The target is a bacterial XRE family transcriptional regulator: MAWDLRGALLKKEERETARLMDFEFRLRARTMRVLAARLNIPSETLVPRIAEGTDDRILRALAREREEDLAALGTILGEATSEAREQLVKELGDPAPYRLA

The starting design is an 82-residue helical minibinder: DEEEAFYYFGGFIYEEIRESIKSKEGKKKALIALLRAYREFEENRNGGKSIKEILEDFIEELRDYPSEEALELGKKIIESIP

The predicted pose of the binder on its target:
């Protein structure tokens, strides 16, 4: 009978999905770590903010907590996202051909 | 939005877990487990398992590959999910 070698026998479509998912999940984690570094805080302090669920909600919580301008934090988040994406593209390659959106 | 929460919590846990795994085999299993978790999330959009339950299963599936520190951090992150 055929072996079920799960990850080893992924079909082409499944490999493309896996690459996209790997990139998208890691992008979010990396963005938060870059953001924490730019704010000079430990990345662990962002974990409670993750429960807010969106970039906008995270930014509003941070702005409230730090008494900082929401627009300024938005700029820093945008820069962090760009930096995180650059890091991941360098490490993993650009997943653009497989992007779901 | 619940999908964004899954991506953020899942992503943070996944990267910690993956980076603590030294073997190629373990990293591959971590990615496969992530795909399984995503499929469960999609199947449970209208009820059923919560994101918390799905991510608990994800960590348990991988328990022998990641460092103990990464597993502990993953569990703490899961406890913070509402």
């Amino acid at each position: 009978m055929a072996w079920d070698l799960r990850g080893a026998l992924l079909k082409k479509e499944e490999r493309e999905t896996a690459r996209l998912m790997d990139f998208e999940f890691r992008l979010r984690a990396r963005t938060m770590r870059v953001l924490a570094a730019r704010l000079n805080i430990p990345s662990e302090t962002l974990v409670p903010r993750i429960a807010e669920g969106t970039d906008d909600r995270i930014l509003r919580a941070l702005a409230r907590e730090r008494e900082e301008d929401l627009a300024a934090l938005g700029t820093i988040l945008g820069e962090a996202t760009s930096e995180a994406r650059e890091q991941l593209v360098k490490e993993l390659g650009d997943p653009a051909p497989y992007r779901l959106a | 939005d619940e999908e964004e929460a899954f991506y953020y919590f899942g992503g943070f846990i996944y990267e910690e877990i993956r980076e603590s795994i030294k073997s190629k085999e373990g990293k591959k299993k971590a990615l496969i487990a992530l795909l399984r978790a995503y499929r469960e999330f999609e199947e449970n959009r209208n009820g059923g398992k919560s994101i918390k339950e799905i991510l608990e299963d994800f960590i348990e599936e991988l328990r022998d590959y990641p460092s103990e520190e990464a597993l502990e951090l993953g569990k703490k992150i899961i406890e913070s999910i509402p």

The site is mostly helical. Binder helix 1 lies across the target's hydrophobic Phe25, Met32, Val47 and Ile50, beside its positively charged Arg26, Arg28 and Arg33. Helix 2 covers the target around Ala18, Met21 and Asp22, while helix 4 reaches target Val47. All structures and effects on binding described here come from computational prediction, not from laboratory measurement. Each variant is built on the best design so far, the incumbent, and compared with it.

## Variant E4S/F9I

In binder helix 1, Glu4 grazes target Gly53, and Phe9 rests on target Ile50 and Ala51. Variant E4S/F9I is predicted to behave as an improved binder and becomes the incumbent. Ser4 makes no lasting contact, while Ile9 keeps both hydrophobic partners and adds target Val47. A branched side chain may fit this patch better than a ring, although either mutation could be responsible.

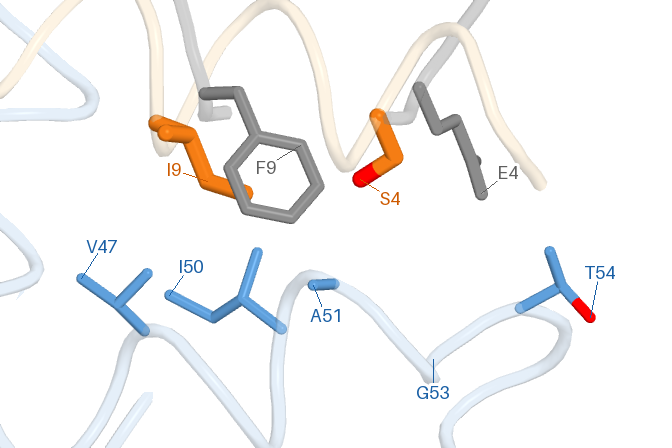
F9I and E4S near target Val47, Ile50, Ala51 and Gly53, with old side chains gray, new ones orange and target residues blue. Each close-up shows one of several predicted models, with close polar atoms joined by dashes; some don't hold up in repeat predictions, and the text doesn't count them.

## Variant A5F/L31E

Binder Ala5 touches target Ile50, and binder Leu31, in helix 2, lies against target Ala18 and Asp22. So, A5F/L31E versus the incumbent: they are predicted to bind about equally, and neither mutation is kept. Phe5 adds target Ala51, but Glu31 puts a negative charge near target Asp22. Extra packing and repulsion may cancel, or both may matter little.

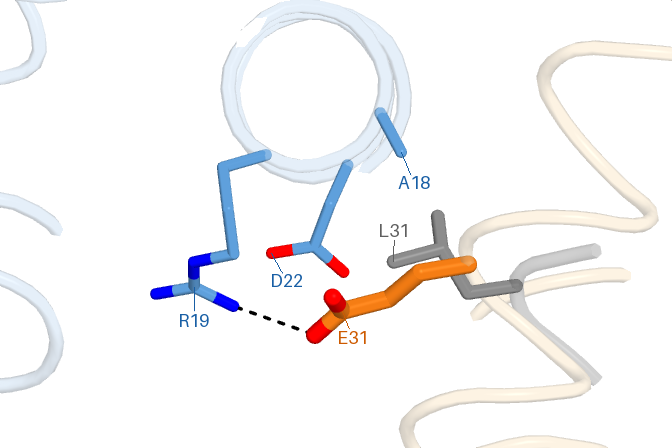
L31E beside target Ala18, Arg19 and Asp22.

## Variant S4E/S80F

Binder Ser4 has no regular partner, and binder Ser80, in helix 4, only brushes target Val47 and Pro48. S4E/S80F on the target: a predicted improvement, carried forward. Phe80 now sits against both residues, plausibly burying nonpolar surface that serine could not cover. The restored Glu4 meets target Thr54 despite the like charge of nearby Asp55, and binder Ala5 gains a backbone hydrogen bond to target Gly53. The two mutations' contributions cannot be separated.

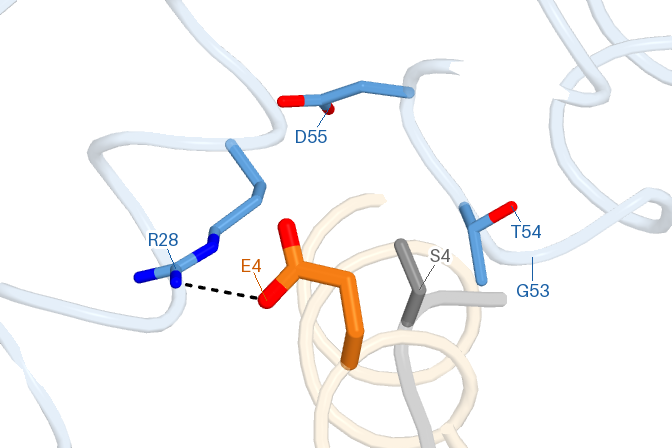
S4E among target Arg28, Gly53, Thr54 and Asp55.

## Variant E3L/E19D

In the incumbent's helix 1, Glu3 makes no consistent contact, while Glu19 forms a salt bridge with target Arg33. Variant E3L/E19D is modelled as a compromised binder and is dropped. Leu3 finds no partner, and Asp19 loses the bridge, merely skimming target Arg26. Aspartate is one carbon shorter than glutamate, so it may lack the reach, though E3L could also contribute.

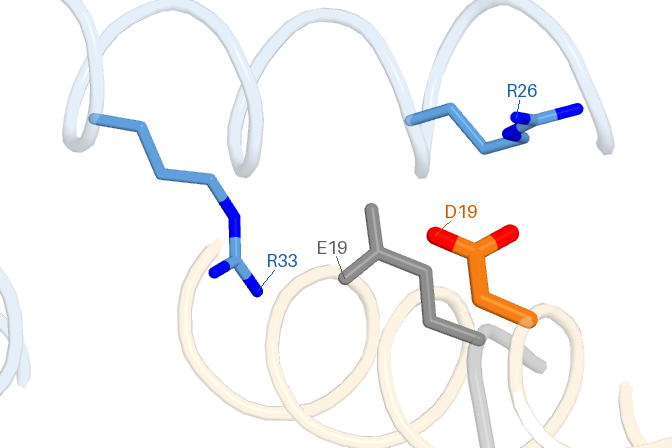
E19D with target Arg26 and Arg33.

## Variant F6M/E19D

Binder Phe6 leans on target Phe25, and binder Glu19 pairs with target Arg33. Against the incumbent, F6M/E19D is predicted to bind far more weakly and is discarded. It cannot be placed reliably on the target, so its contacts are unknown. E19D accompanied a smaller loss before, which casts suspicion on removing the Phe6 ring without proving the point.

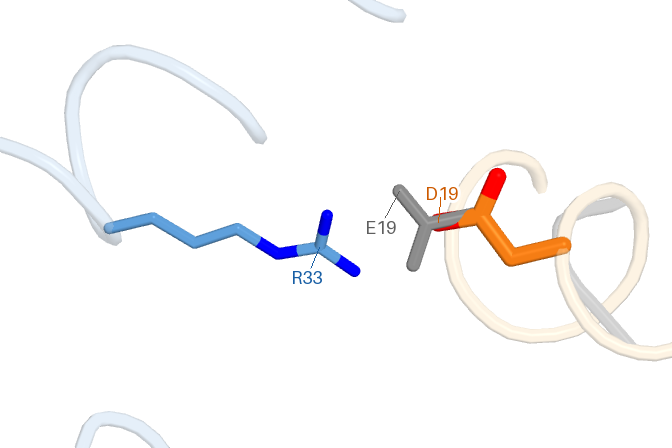
E19D near target Arg33, with the variant laid onto the incumbent's pose.

## Variant Y7A/K28L

Binder Tyr7 lies against target Glu24, Phe25 and Arg28, whereas binder Lys28, in helix 2, has no stable contact. Y7A/K28L on the target: a large predicted impairment, so the incumbent stays. No dependable binding arrangement emerges. Cutting tyrosine down to a methyl group probably leaves a gap in the interface, but an effect of Leu28 cannot be excluded.

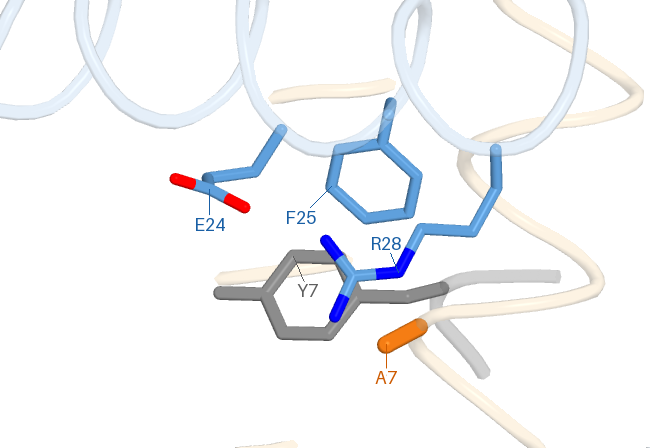
Y7A superimposed on the incumbent's pose, with target Glu24, Phe25 and Arg28.

## Variant E15Q/K28Q

Binder Glu15 forms salt bridges with target Arg26, Arg30 and Arg33 and touches Ala29; binder Lys28 remains unengaged. Variant E15Q/K28Q is predicted to behave much like the incumbent and is not adopted. Gln15 keeps target Ala29 and hydrogen-bonds to Arg26, while Gln28 grazes target Trp3. A neutral polar group of similar length seems able to stand in, so these salt bridges may be worth less than they look.

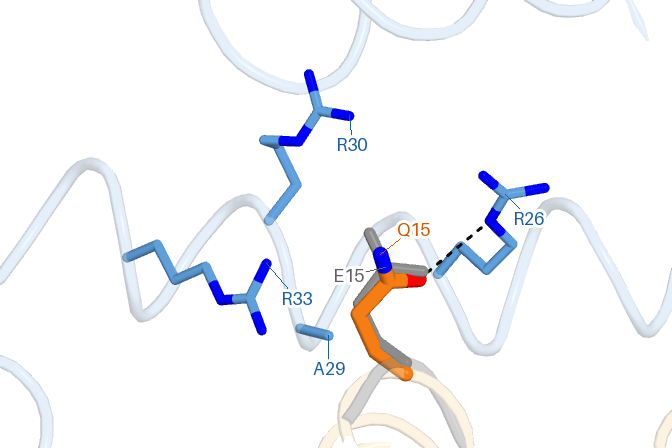
E15Q facing target Arg26, Ala29, Arg30 and Arg33.

## Variant F6Y/I9V

Binder Phe6 contacts target Phe25, and binder Ile9 contacts target Ile50 and Ala51. So, F6Y/I9V versus the incumbent: the variant is expected to bind much more weakly and is rejected. Its position on the target is too uncertain to read contacts from. The added hydroxyl may be costly to bury, or the smaller valine may loosen the packing. Both variants that alter Phe6 fare very poorly, though neither isolates it.

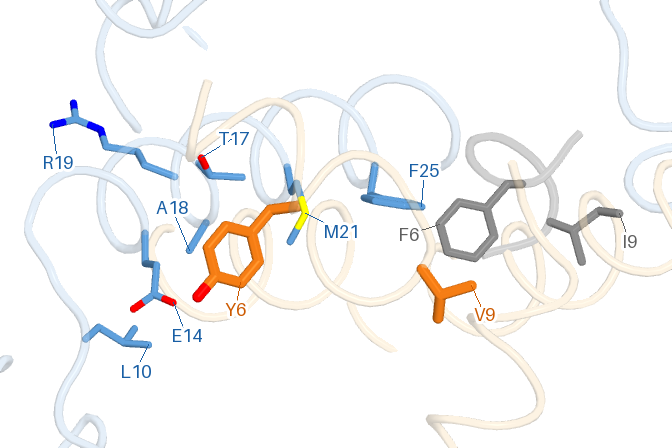
F6Y and I9V overlaid on the incumbent's pose, with target residues including Ala18, Met21 and Phe25.

## Variant Y7M/F12M

Binder Tyr7 covers target Glu24, Phe25 and Arg28, and binder Phe12 meets target Met32 and Ile50. Y7M/F12M on the target: probable improvement in predicted binding, and both mutations are kept. Met7 retains the tyrosine's partners, while Met12 touches target Met32, Ser43 and Val47. Flexible methionines may settle into this surface more easily than rigid rings. Taken with the alanine variant, this suggests that position 7 needs some bulk but need not be aromatic.

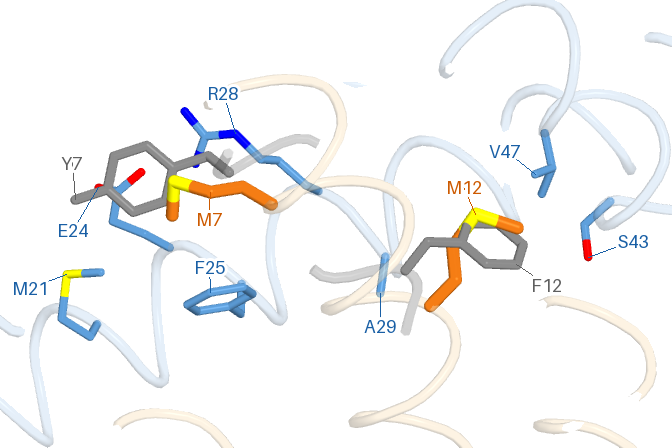
Y7M and F12M with target Glu24, Phe25, Arg28, Ser43 and Val47.

## Variant E25Q/F80M

Binder Glu25, in helix 2, has no persistent contact, while binder Phe80 now spans target Glu44, Thr45, Val47 and Pro48. Variant E25Q/F80M is modelled as roughly equivalent to the incumbent, which stays. Gln25 remains unengaged, and Met80 keeps all those partners except Thr45. Either large hydrophobic side chain appears to serve here.

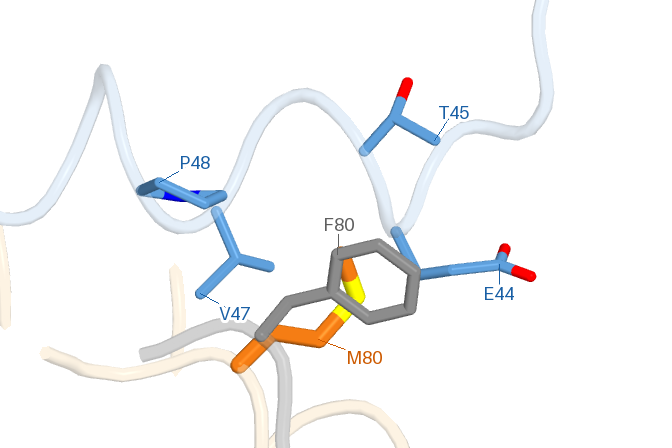
F80M against target Glu44, Thr45, Val47 and Pro48.

## Variant I32V/L34M

In binder helix 2, Ile32 touches target Leu9, and Leu34 touches target Phe25. Set against the incumbent, I32V/L34M is predicted to bind about the same and is not retained. Val32 gives up Leu9 and only brushes target Asp4, while Met34 stays on Phe25. The Leu9 contact may be dispensable, or offset by added packing elsewhere.

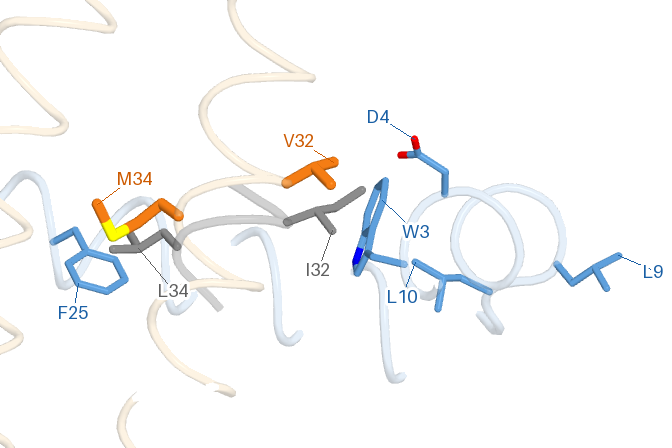
I32V and L34M with target Asp4, Leu9 and Phe25.

## Variant Y8N

Binder Tyr8, in helix 1, rests against target Arg28, Met32 and Ile50. Y8N on the target: a predicted improvement, giving a new incumbent. Asn8 hydrogen-bonds to the target's Arg28, Asp55 and Gly53 backbone, and touches its Ile58. With only one mutation, the credit is clear. The likely reason is that a compact amide, able to both donate and accept hydrogen bonds, suits this polar pocket well enough to outweigh the lost hydrophobic packing.

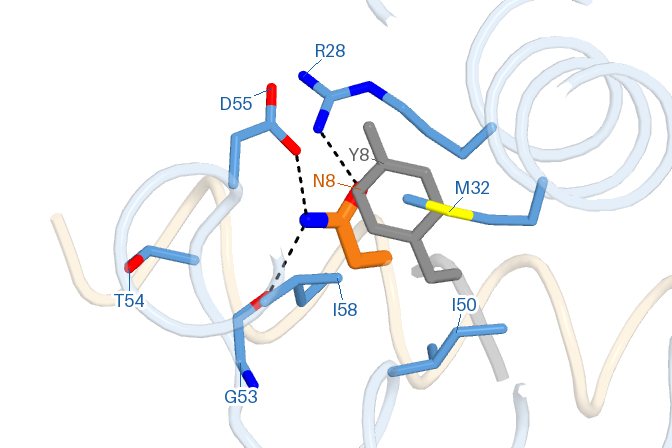
Y8N among target Arg28, Met32, Ile50, Gly53, Asp55 and Ile58.

## Variant G10Y/R36I

Binder Gly10 lies just within reach of target Phe25. Binder Arg36, in helix 2, rests on target Leu5 and hydrogen-bonds to its backbone. Variant G10Y/R36I is predicted to be a severely compromised binder and is dropped. It yields no trustworthy complex. Tyrosine may not fit where glycine sat, and the isoleucine side chain cannot make arginine's hydrogen bond; either could explain the loss.

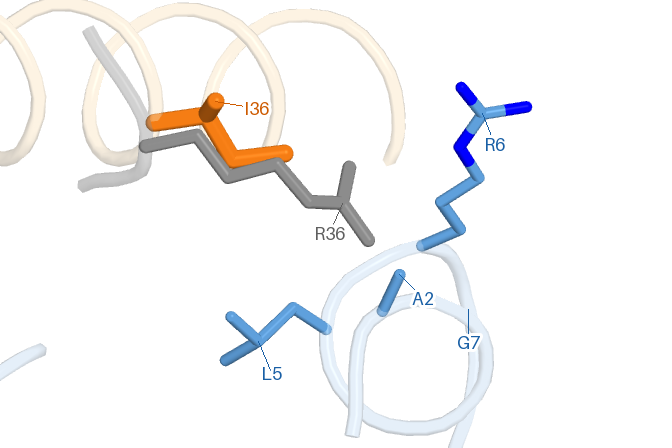
R36I laid onto the incumbent's pose, near target Ala2, Leu5, Arg6 and Gly7.

## Variant I81Y

Ile81, in the binder's terminal loop, lightly touches target Ala51. So, I81Y versus the incumbent: the variant is predicted to bind more weakly and is set aside. Tyr81 only skims target Ala51 and Gly53. Elsewhere, binder Met12 trades target Met32 for Val47, and binder Glu19 loses its current salt bridge to target Arg26. The local contacts do not explain the result, so the effect may be indirect.

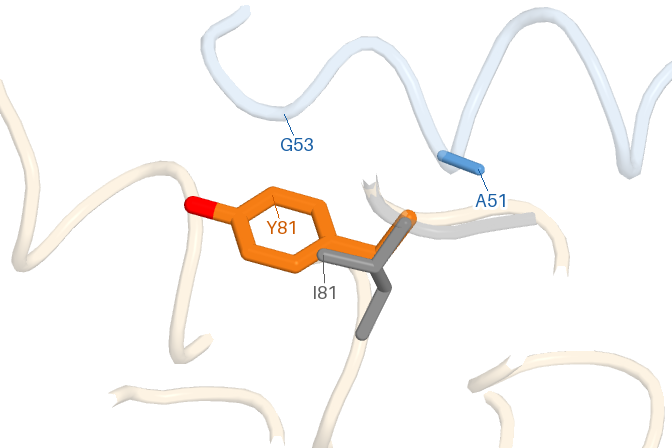
I81Y near target Ala51 and Gly53.

## Variant L31M

Binder Leu31 sits against target Ala18 and Asp22. L31M on the target: a probable wash in the prediction, so leucine stays. Met31 keeps both partners and adds target Arg19. Since the variant carrying glutamate here also came out level, this position seems tolerant.

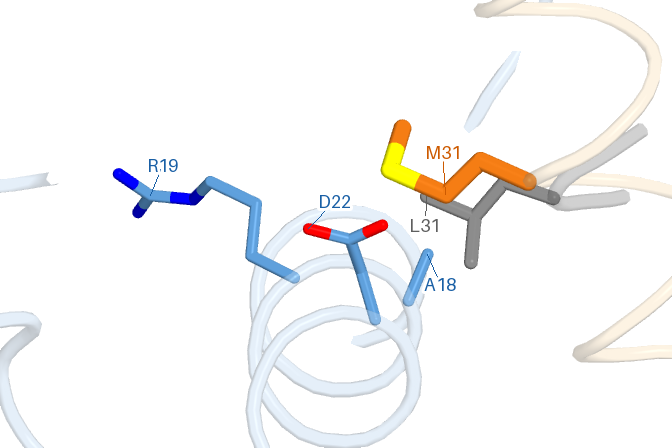
L31M beside target Ala18, Arg19 and Asp22.

## Variant G11Y

Binder Gly11, in helix 1, makes glancing contact with target Phe25 and Ala29. Variant G11Y is modelled as a far poorer binder and is rejected. No reliable placement is found. Glycine probably lets the helix approach the target closely, leaving no room for a ring. A residue with little contact does not necessarily mark an empty space.

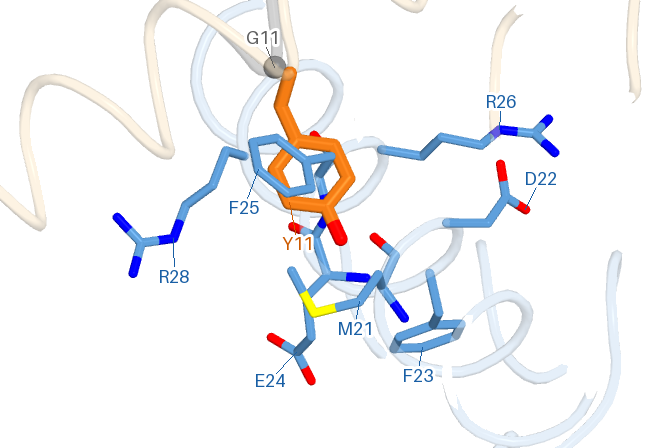
G11Y overlaid on the incumbent's pose, with target Asp22, Phe25, Arg26 and Arg28.

## The resulting design

The best design overall is the Y8N variant, which differs from the start by Y7M/Y8N/F9I/F12M/S80F. It is predicted to bind far better than the starting design, with a confidently modelled interface.

Its sequence is: DEEEAFMNIGGMIYEEIRESIKSKEGKKKALIALLRAYREFEENRNGGKSIKEILEDFIEELRDYPSEEALELGKKIIEFIP

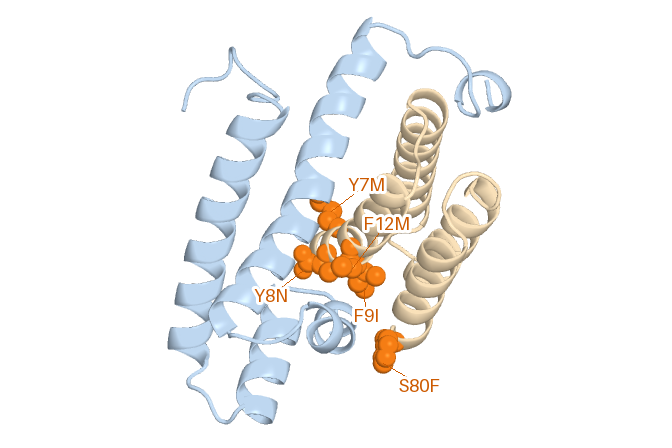
The whole final complex, with the target pale blue, the binder pale orange and side chains that differ from the start as orange spheres.

The predictions favor a hydrophobic cluster around target Phe25, supplied by binder Phe6, Met7, Leu34 and Tyr38. They also favor nonpolar cover from binder Ile9, Met12 and Phe80 over the target patch formed by Met32, Val47, Pro48, Ile50 and Ala51, with methionine apparently acceptable at binder positions 34 and 80. The clearest single gain is a small hydrogen-bonding amide at binder position 8, facing target Arg28, Gly53 and Asp55. Toward target Arg26 and Arg33, long polar side chains seem best: glutamate or glutamine at binder position 15, and probably glutamate at 19.

The predictions disfavor tyrosine at binder positions 11 and 81. On the less certain evidence of paired mutations, they also argue against replacing binder Phe6 or Arg36, shrinking position 7 to alanine, shortening Ile9 or Glu19, and adding bulk at Gly10.